# Mutating a minibinder against a GlcG/HbpS family heme-binding protein

A tryptophan on one of the target's helices was the landmark of this site, with phenylalanines, aliphatic side chains and several charged residues around it. The target was a GlcG/HbpS family heme-binding protein from Pseudomonadota, and the binder was a 64-residue minibinder.

Target sequence: MSDQVVQTYPTISLSAAEAVLDAATDAAAEQNVHVSIAVVDRGGHLVAFRRMDGGVSGGVDGALGKAVSCSKFESSMVEFSEKAREQSWIGDLPGMIPLGGAEPLKLDDELVGAVAVSGADEPEEQVVAEAAVKAFHAQG

Starting binder sequence: SIESIEKVELGSPDFEEYFERLLENGHPDADKEDVTPAFLIKSDGIERVFFFFRDGSIYKVRVN

Co-folded model of the target and the binder:
């Protein structure tokens, strides 16, 4: 039996990433916060990015970093942050940023990307990220 | 949701079993001596082991 030379994986389209950004922006406005929002593909590479006017510049790198971390660990970063409080070594994992406001984007249990929000307090960032995930699934 | 995250002891019988699955799942040339930590993550009934390698590579395999 021969091994496959290549594998194929789904990854988020630009169109879907833009819809995710729109929903996140609307949710941030409802929370009266100004954030940066990053959408990365299955490989953790940037697909789309938005910085709202008034968003703190530190949120730019924060959103990018959290999105990449989320894509690597393929799970909700707020859940990793909860586990890290009990098991501190989780925060020491290479590439781990165990901070809420970052969620994986999945279709049929397949990772296709991640979205992350930075520039506000964690609860607000998490609400925004969850709205983005909901919008992603409404497309599908 | 994440149910548990557990270290996988390098050199344990469980590690050997999980690493064999990694070899079978597209990484036949991986060297277990290059693994720096390995972790089992259980989420939504799915168990995956993540292998971190000395060169900075991260590979994963479903084990259930």
């Amino acid at each position: 039996m021969s091994d496959q030379v290549v594998q194929t994986y789904p990854t988020i389209s630009l169109s879907a990433a833009e819809a995710v950004l729109d929903a996140a922006t609307d949710a941030a406005a409802e929370q009266n916060v100004h954030v940066s929002i990053a959408v990365v593909d299955r490989g953790g590479h940037l697909v789309a990015f938005r910085r709202m006017d008034g968003g703190v510049s530190g949120g730019v790198d924060g959103a990018l970093g959290k999105a990449v971390s989320c894509s690597k660990f393929e799970s909700s970063m707020v859940e990793f942050s909860e586990k890290a409080r009990e098991q501190s070594w989780i925060g020491d994992l290479p590439g781990m940023i165990p901070l809420g406001g970052a969620e994986p984007l999945k279709l049929d249990d397949e990772l296709v990307g991640a979205v992350a929000v930075s520039g506000a307090d964690e609860p607000e960032e998490q609400v925004v990220a969850e709205a983005a995930v909901k919008a992603f699934h409404a497309q599908g | 949701s994440i149910e548990s995250i557990e270290k996988v002891e390098l050199g344990s019988p469980d590690f050997e079993e999980y690493f064999e699955r990694l070899l079978e799942n597209g990484h036949p040339d991986a060297d277990k001596e290059d693994v720096t930590p390995a972790f089992l993550i259980k989420s939504d009934g799915i168990e995956r082991v993540f292998f971190f390698f000395r060169d900075g590579s991260i590979y994963k395999v479903r084990v259930n």

All structures and effects on binding described here came from computation, and none was measured. Each design was made from the best one so far, called the parent sequence, and every mutation was in the binder.

## 1. P37H

P37H, in the second strand, gave a far better predicted binder and became the parent sequence. The starting design had no reliable placement on the target, whereas H37 now rested against the target's loop residues L93 and P94. The new ring contact may have helped, as may the removal of proline, which suits strands poorly.

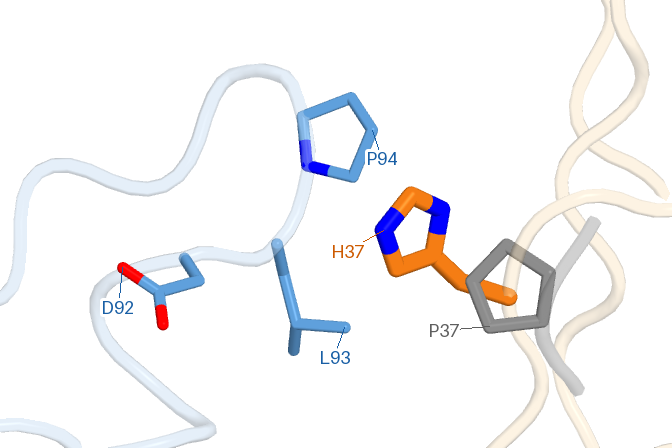
P37H beside target D92, L93 and P94, with the old side chain in gray, the new one in orange and target residues in blue. These views use one predicted model apiece and draw its polar contacts as dashes; the text follows the consensus of the predictions, so the two can differ.

## 2. K7T

With K7T in the first strand, the design was predicted to bind far worse. Both side chains contacted target W89, but binder H37 lost its contact with target L93. Lysine's long carbon chain probably covered the indole ring in a way that short, branched threonine could not. K7 was retained.

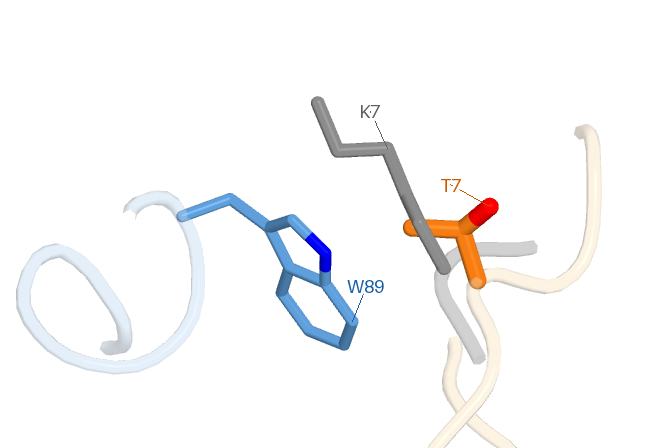
K7T next to target W89.

## 3. F39E, F50D and I58V

Combining F39E, F50D and I58V made a far poorer predicted binder, which could not be placed reliably and was dropped. In the parent sequence, F39 lay against target F73, W89 and L93, F50 met F73, and I58 only grazed K72. Putting carboxylates on this hydrophobic patch was a likely cost, although no mutation was isolated.

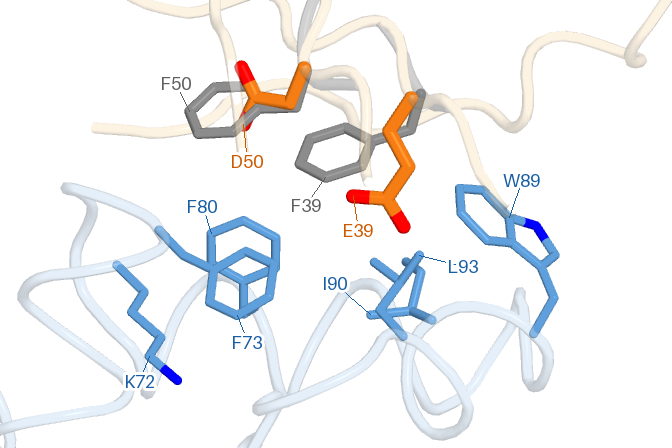
F39E and F50D laid onto the parent's pose, near target K72, F73, F80, W89, I90 and L93.

## 4. E6Y

E6Y, in the first strand, left predicted binding about the same and was not kept. Glutamate and tyrosine each merely brushed target W89, so the added ring found no substantial contact.

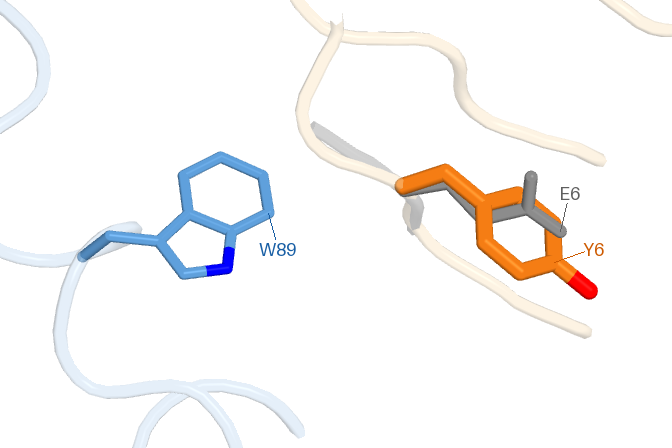
E6Y alongside target W89.

## 5. I2E

The loop mutation I2E was predicted to bind far worse and was discarded. I2 had nestled against target S75, E79 and F80, with a backbone hydrogen bond to E79, while the mutant had no dependable placement. Glutamate plausibly gave up hydrophobic contact and was also repelled by E79.

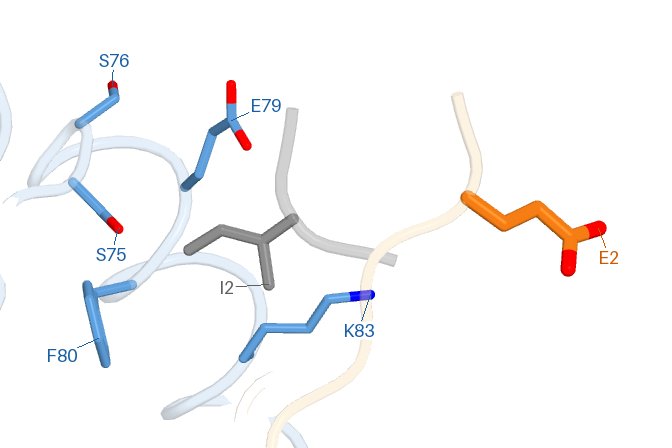
I2E laid onto the parent's pose, among target S75, S76, E79, F80 and K83.

## 6. S43E

S43E, in the second strand, yielded a better predicted binder and joined H37 in the parent sequence. Serine had made no consistent target contact, but the longer glutamate reached target S75 with a hydrogen bond. That bond apparently outweighed the nearby negative charge of target E79.

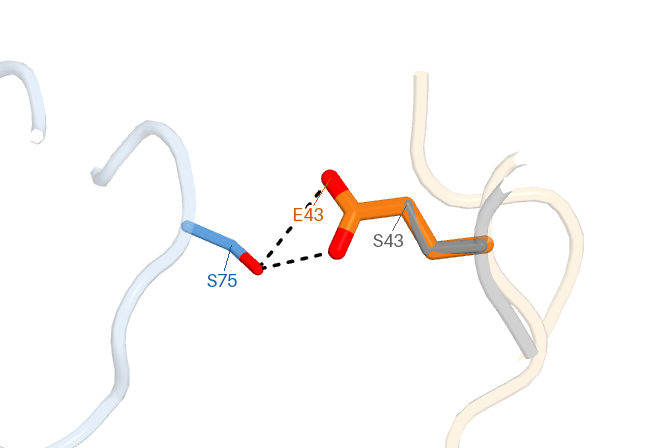
S43E with target S75.

## 7. I2S, E6Y and F39Y

The design carrying I2S, E6Y and F39Y was predicted to bind far worse and was set aside. No reliable complex emerged. Serine removed the bulk that had met target S75, E79, F80 and K83, and Y39 added a hydroxyl where phenylalanine had faced F73, W89 and L93. Because E6Y alone had changed little, either or both of the others seemed likelier causes.

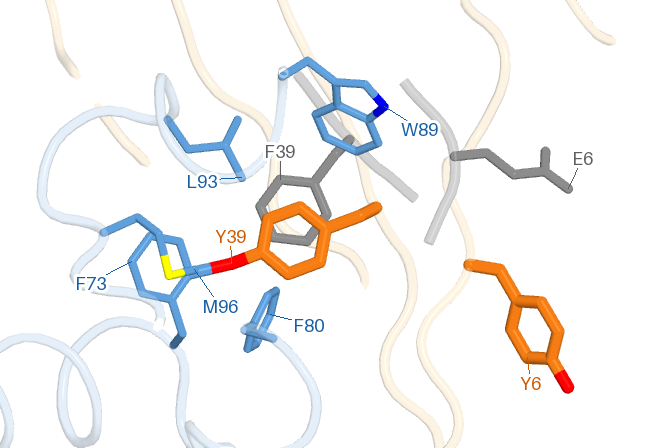
F39Y and E6Y with target F73, F80, W89, L93 and M96.

## 8. I41L, E43P and F52I

Together, I41L, E43P and F52I produced a poorer predicted binder, leaving the parent sequence unchanged. L41 kept the contact with target F80. I52 kept target F73 and P94 and added L93, while binder I58 gained F73. P43 lost the hydrogen bond to target S75 and may have distorted its strand, but the effects could not be separated.

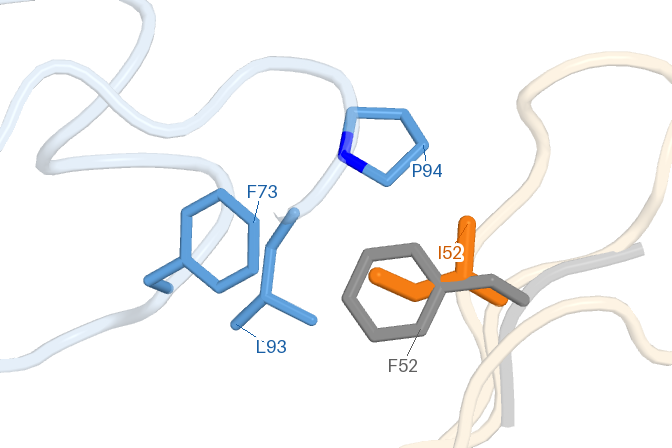
F52I near target F73, L93 and P94.

## 9. F39L

F39L made the design a far poorer predicted binder and was rejected. Leucine still met target W89 and L93 but no longer reached F73. In these surroundings, its shape perhaps filled the space less well than phenylalanine had, despite its similar hydrophobic character.

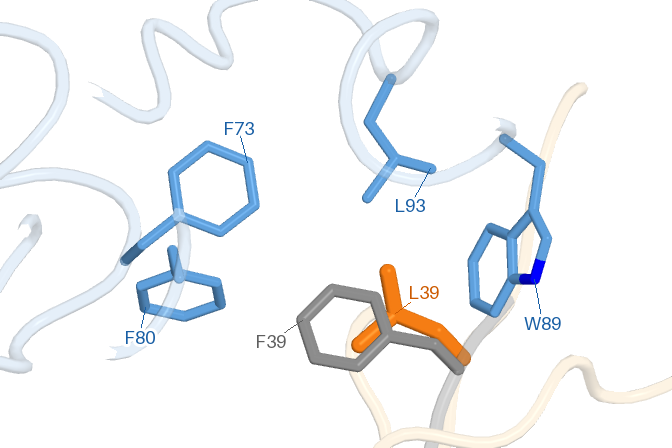
F39L facing target F73, F80, W89 and L93.

## 10. K7M

The K7M design was predicted to bind about as well as the parent sequence, which stayed in place. Methionine lay against target W89 as lysine had. Taken with K7T, this suggested that a long, unbranched side chain mattered more than positive charge.

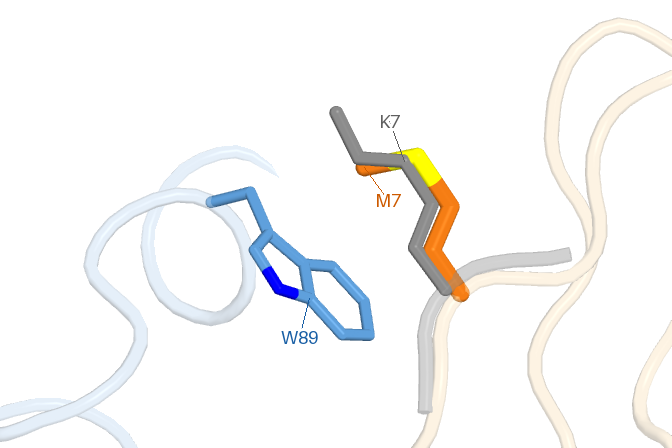
K7M beside target W89.

## 11. E6V

Predicted binding hardly moved with E6V, and it was not adopted. Valine, like glutamate, only skimmed target W89, consistent with a position at the margin of the interface.

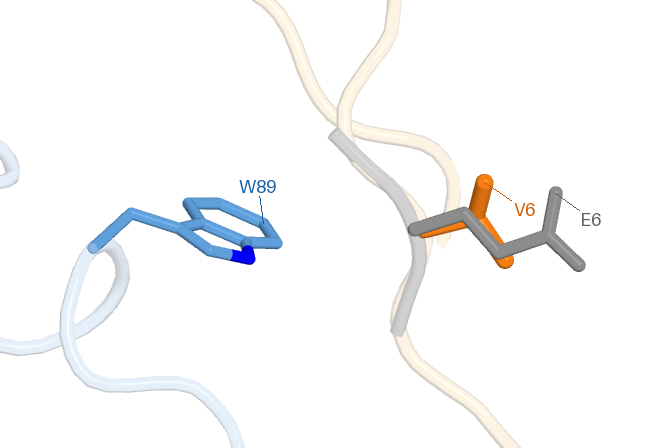
E6V near target W89.

## 12. H37P

After the reversion H37P, the design was predicted to bind far worse, so H37 stayed. Proline lost target P94 and kept only a glancing contact with L93. Elsewhere, binder F52 gained target L93, and binder R48 formed a salt bridge with target E74 while approaching the like-charged K106. These new contacts evidently did not make up for histidine.

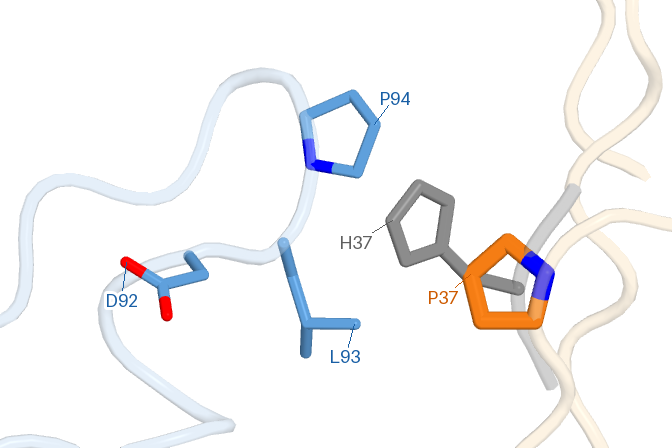
H37P with target D92, L93 and P94.

## 13. S1V, I5Q and K7R

S1V, I5Q and K7R jointly gave a far poorer predicted binder, with no trustworthy placement, and none was kept. S1 had scarcely met target E79, and K7 had rested on W89. I5 had sat among target F80, K83, W89 and I90, with a backbone hydrogen bond to Q87. A polar glutamine there was the leading suspect, though it was not tested alone.

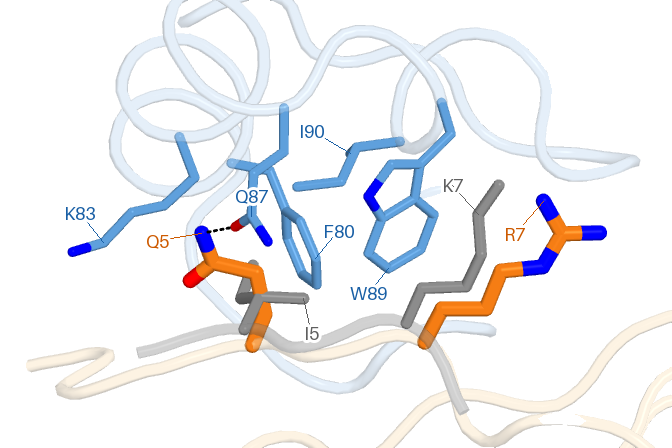
I5Q and K7R with target F80, K83, Q87, W89 and I90.

## 14. D34E, F39I and F50M

With D34E, F39I and F50M, the design was predicted to bind better and became the parent sequence. Loop position 34 had no lasting target contact before or after. I39 kept target W89 and L93 but gave up F73, which M50 contacted as F50 had.

Binder R48 gained hydrogen bonds to target S75 and the F73 backbone, and binder K60 gained one to the target's K72 backbone. Replacing the rings with slimmer side chains may have let the sheet settle into these bonds, but this design alone could not assign the credit.

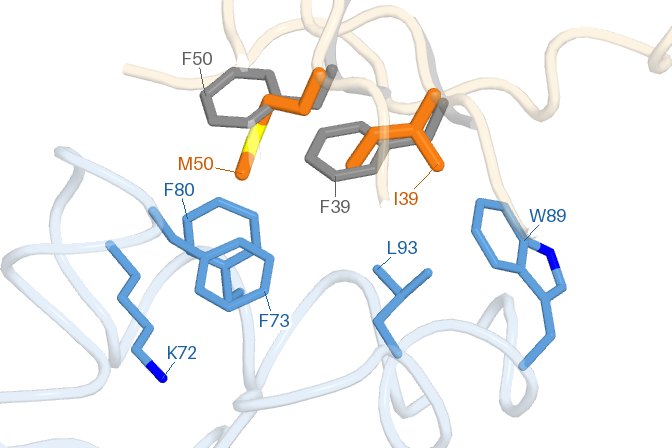
F39I and F50M among target K72, F73, F80, W89 and L93.

## 15. E6I

E6I gave a comparable predicted binder and was not carried forward. Contact with target W89 remained marginal, as it had with tyrosine and valine, so extra hydrophobicity here seemed to offer little.

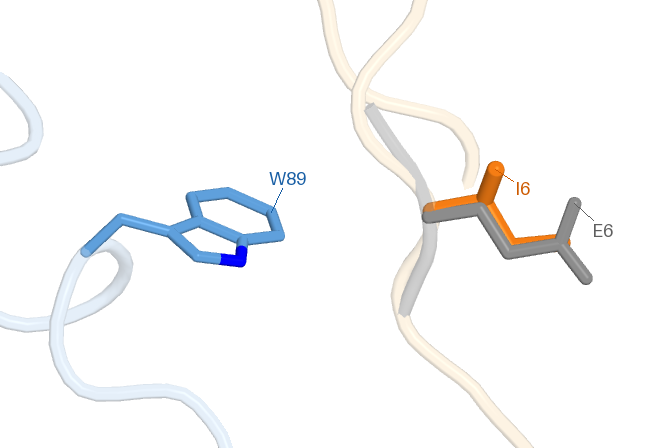
E6I next to target W89.

## 16. I39F

Restoring phenylalanine with I39F made a poorer predicted binder, and I39 stayed. F39 reached target F73 and F80 as well as W89 and L93. However, binder M50 lost F73, and binder R48 lost its hydrogen bonds to F73 and S75. This isolated a benefit of isoleucine in the new background, possibly because the larger ring displaced its neighbours.

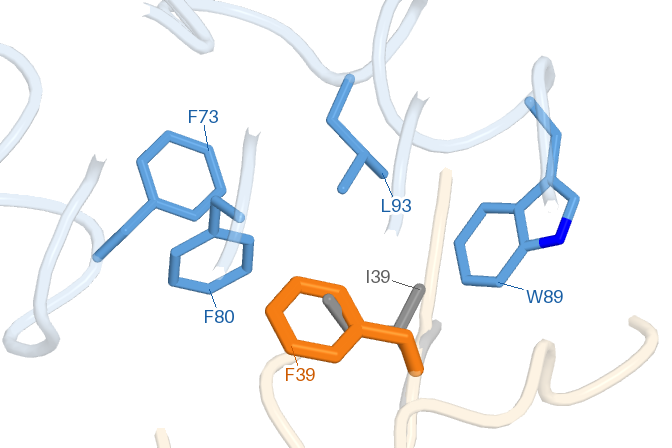
I39F facing target F73, F80, W89 and L93.

## 17. F52I

On its own, the third-strand mutation F52I was predicted to bind worse and was dropped. I52 added target L93 to F73 and P94, and binder I58 gained F73, but the hydrogen bonds from binder R48 and K60 disappeared. The flat ring may have held the sheet in a position that allowed those bonds.

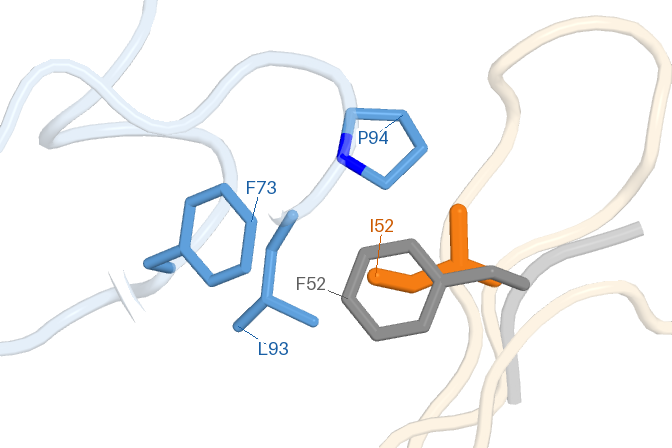
F52I beside target F73, L93 and P94.

## 18. I5A, E6F and E43R

The combination of I5A, E6F and E43R was a far poorer predicted binder and was not retained. A5 preserved the backbone hydrogen bond to target Q87 but lost F80, K83 and I90, while F6 only brushed W89. R43 exchanged the bond to target S75 for a salt bridge with E79, close to the positive K106, and binder R48 lost its hydrogen bonds. Both the hydrophobic and the polar losses could have contributed.

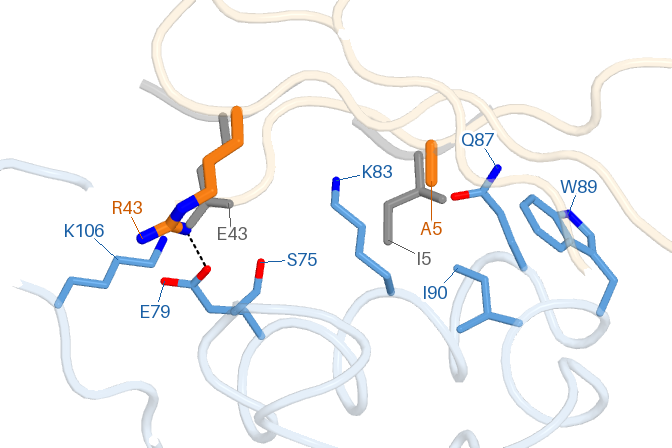
I5A and E43R with target S75, E79, K83, Q87, W89, I90 and K106.

## The resulting binder

Design 14 was the best overall, carrying D34E, P37H, F39I, S43E and F50M. It was predicted to bind far better than the starting design, and its interface was modelled with confidence.

Final binder sequence: SIESIEKVELGSPDFEEYFERLLENGHPDADKEEVTHAILIKEDGIERVMFFFRDGSIYKVRVN

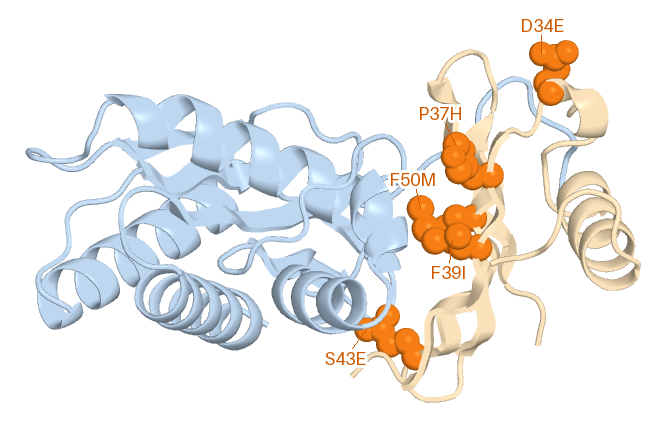
The whole final complex, with the target in pale blue, the binder in pale orange and side chains that differ from the start as orange spheres.

## What the predictions favored

Along the target's helices, the predictions favored hydrophobic bulk at binder positions 2 and 5, where isoleucines met target F80 and K83. Binder I41 also contacted F80, and backbone hydrogen bonds joined binder I2, E3 and I5 to target E79, K83 and Q87. Position 7 suited a long lysine or methionine against target W89, whereas position 6 was indifferent to the single mutations tried.

Around target F73, L93 and P94, the favored binder residues were H37, I39, M50 and F52. The preferred shape at 39 depended on its background: phenylalanine beat leucine alongside F50, but isoleucine beat phenylalanine alongside M50. Long polar side chains completed the interface, with binder E43 and R48 bonding to target S75, R48 and K60 bonding to the target backbone, and K60 pairing with target E74.

The predictions argued against proline at 37, threonine at 7 and glutamate at 2. Less directly, combined mutations argued against small or polar residues at 2 and 5 and acids at 39 and 50. Extra hydrophobic contacts were disfavored when they came at the expense of the surrounding hydrogen bonds.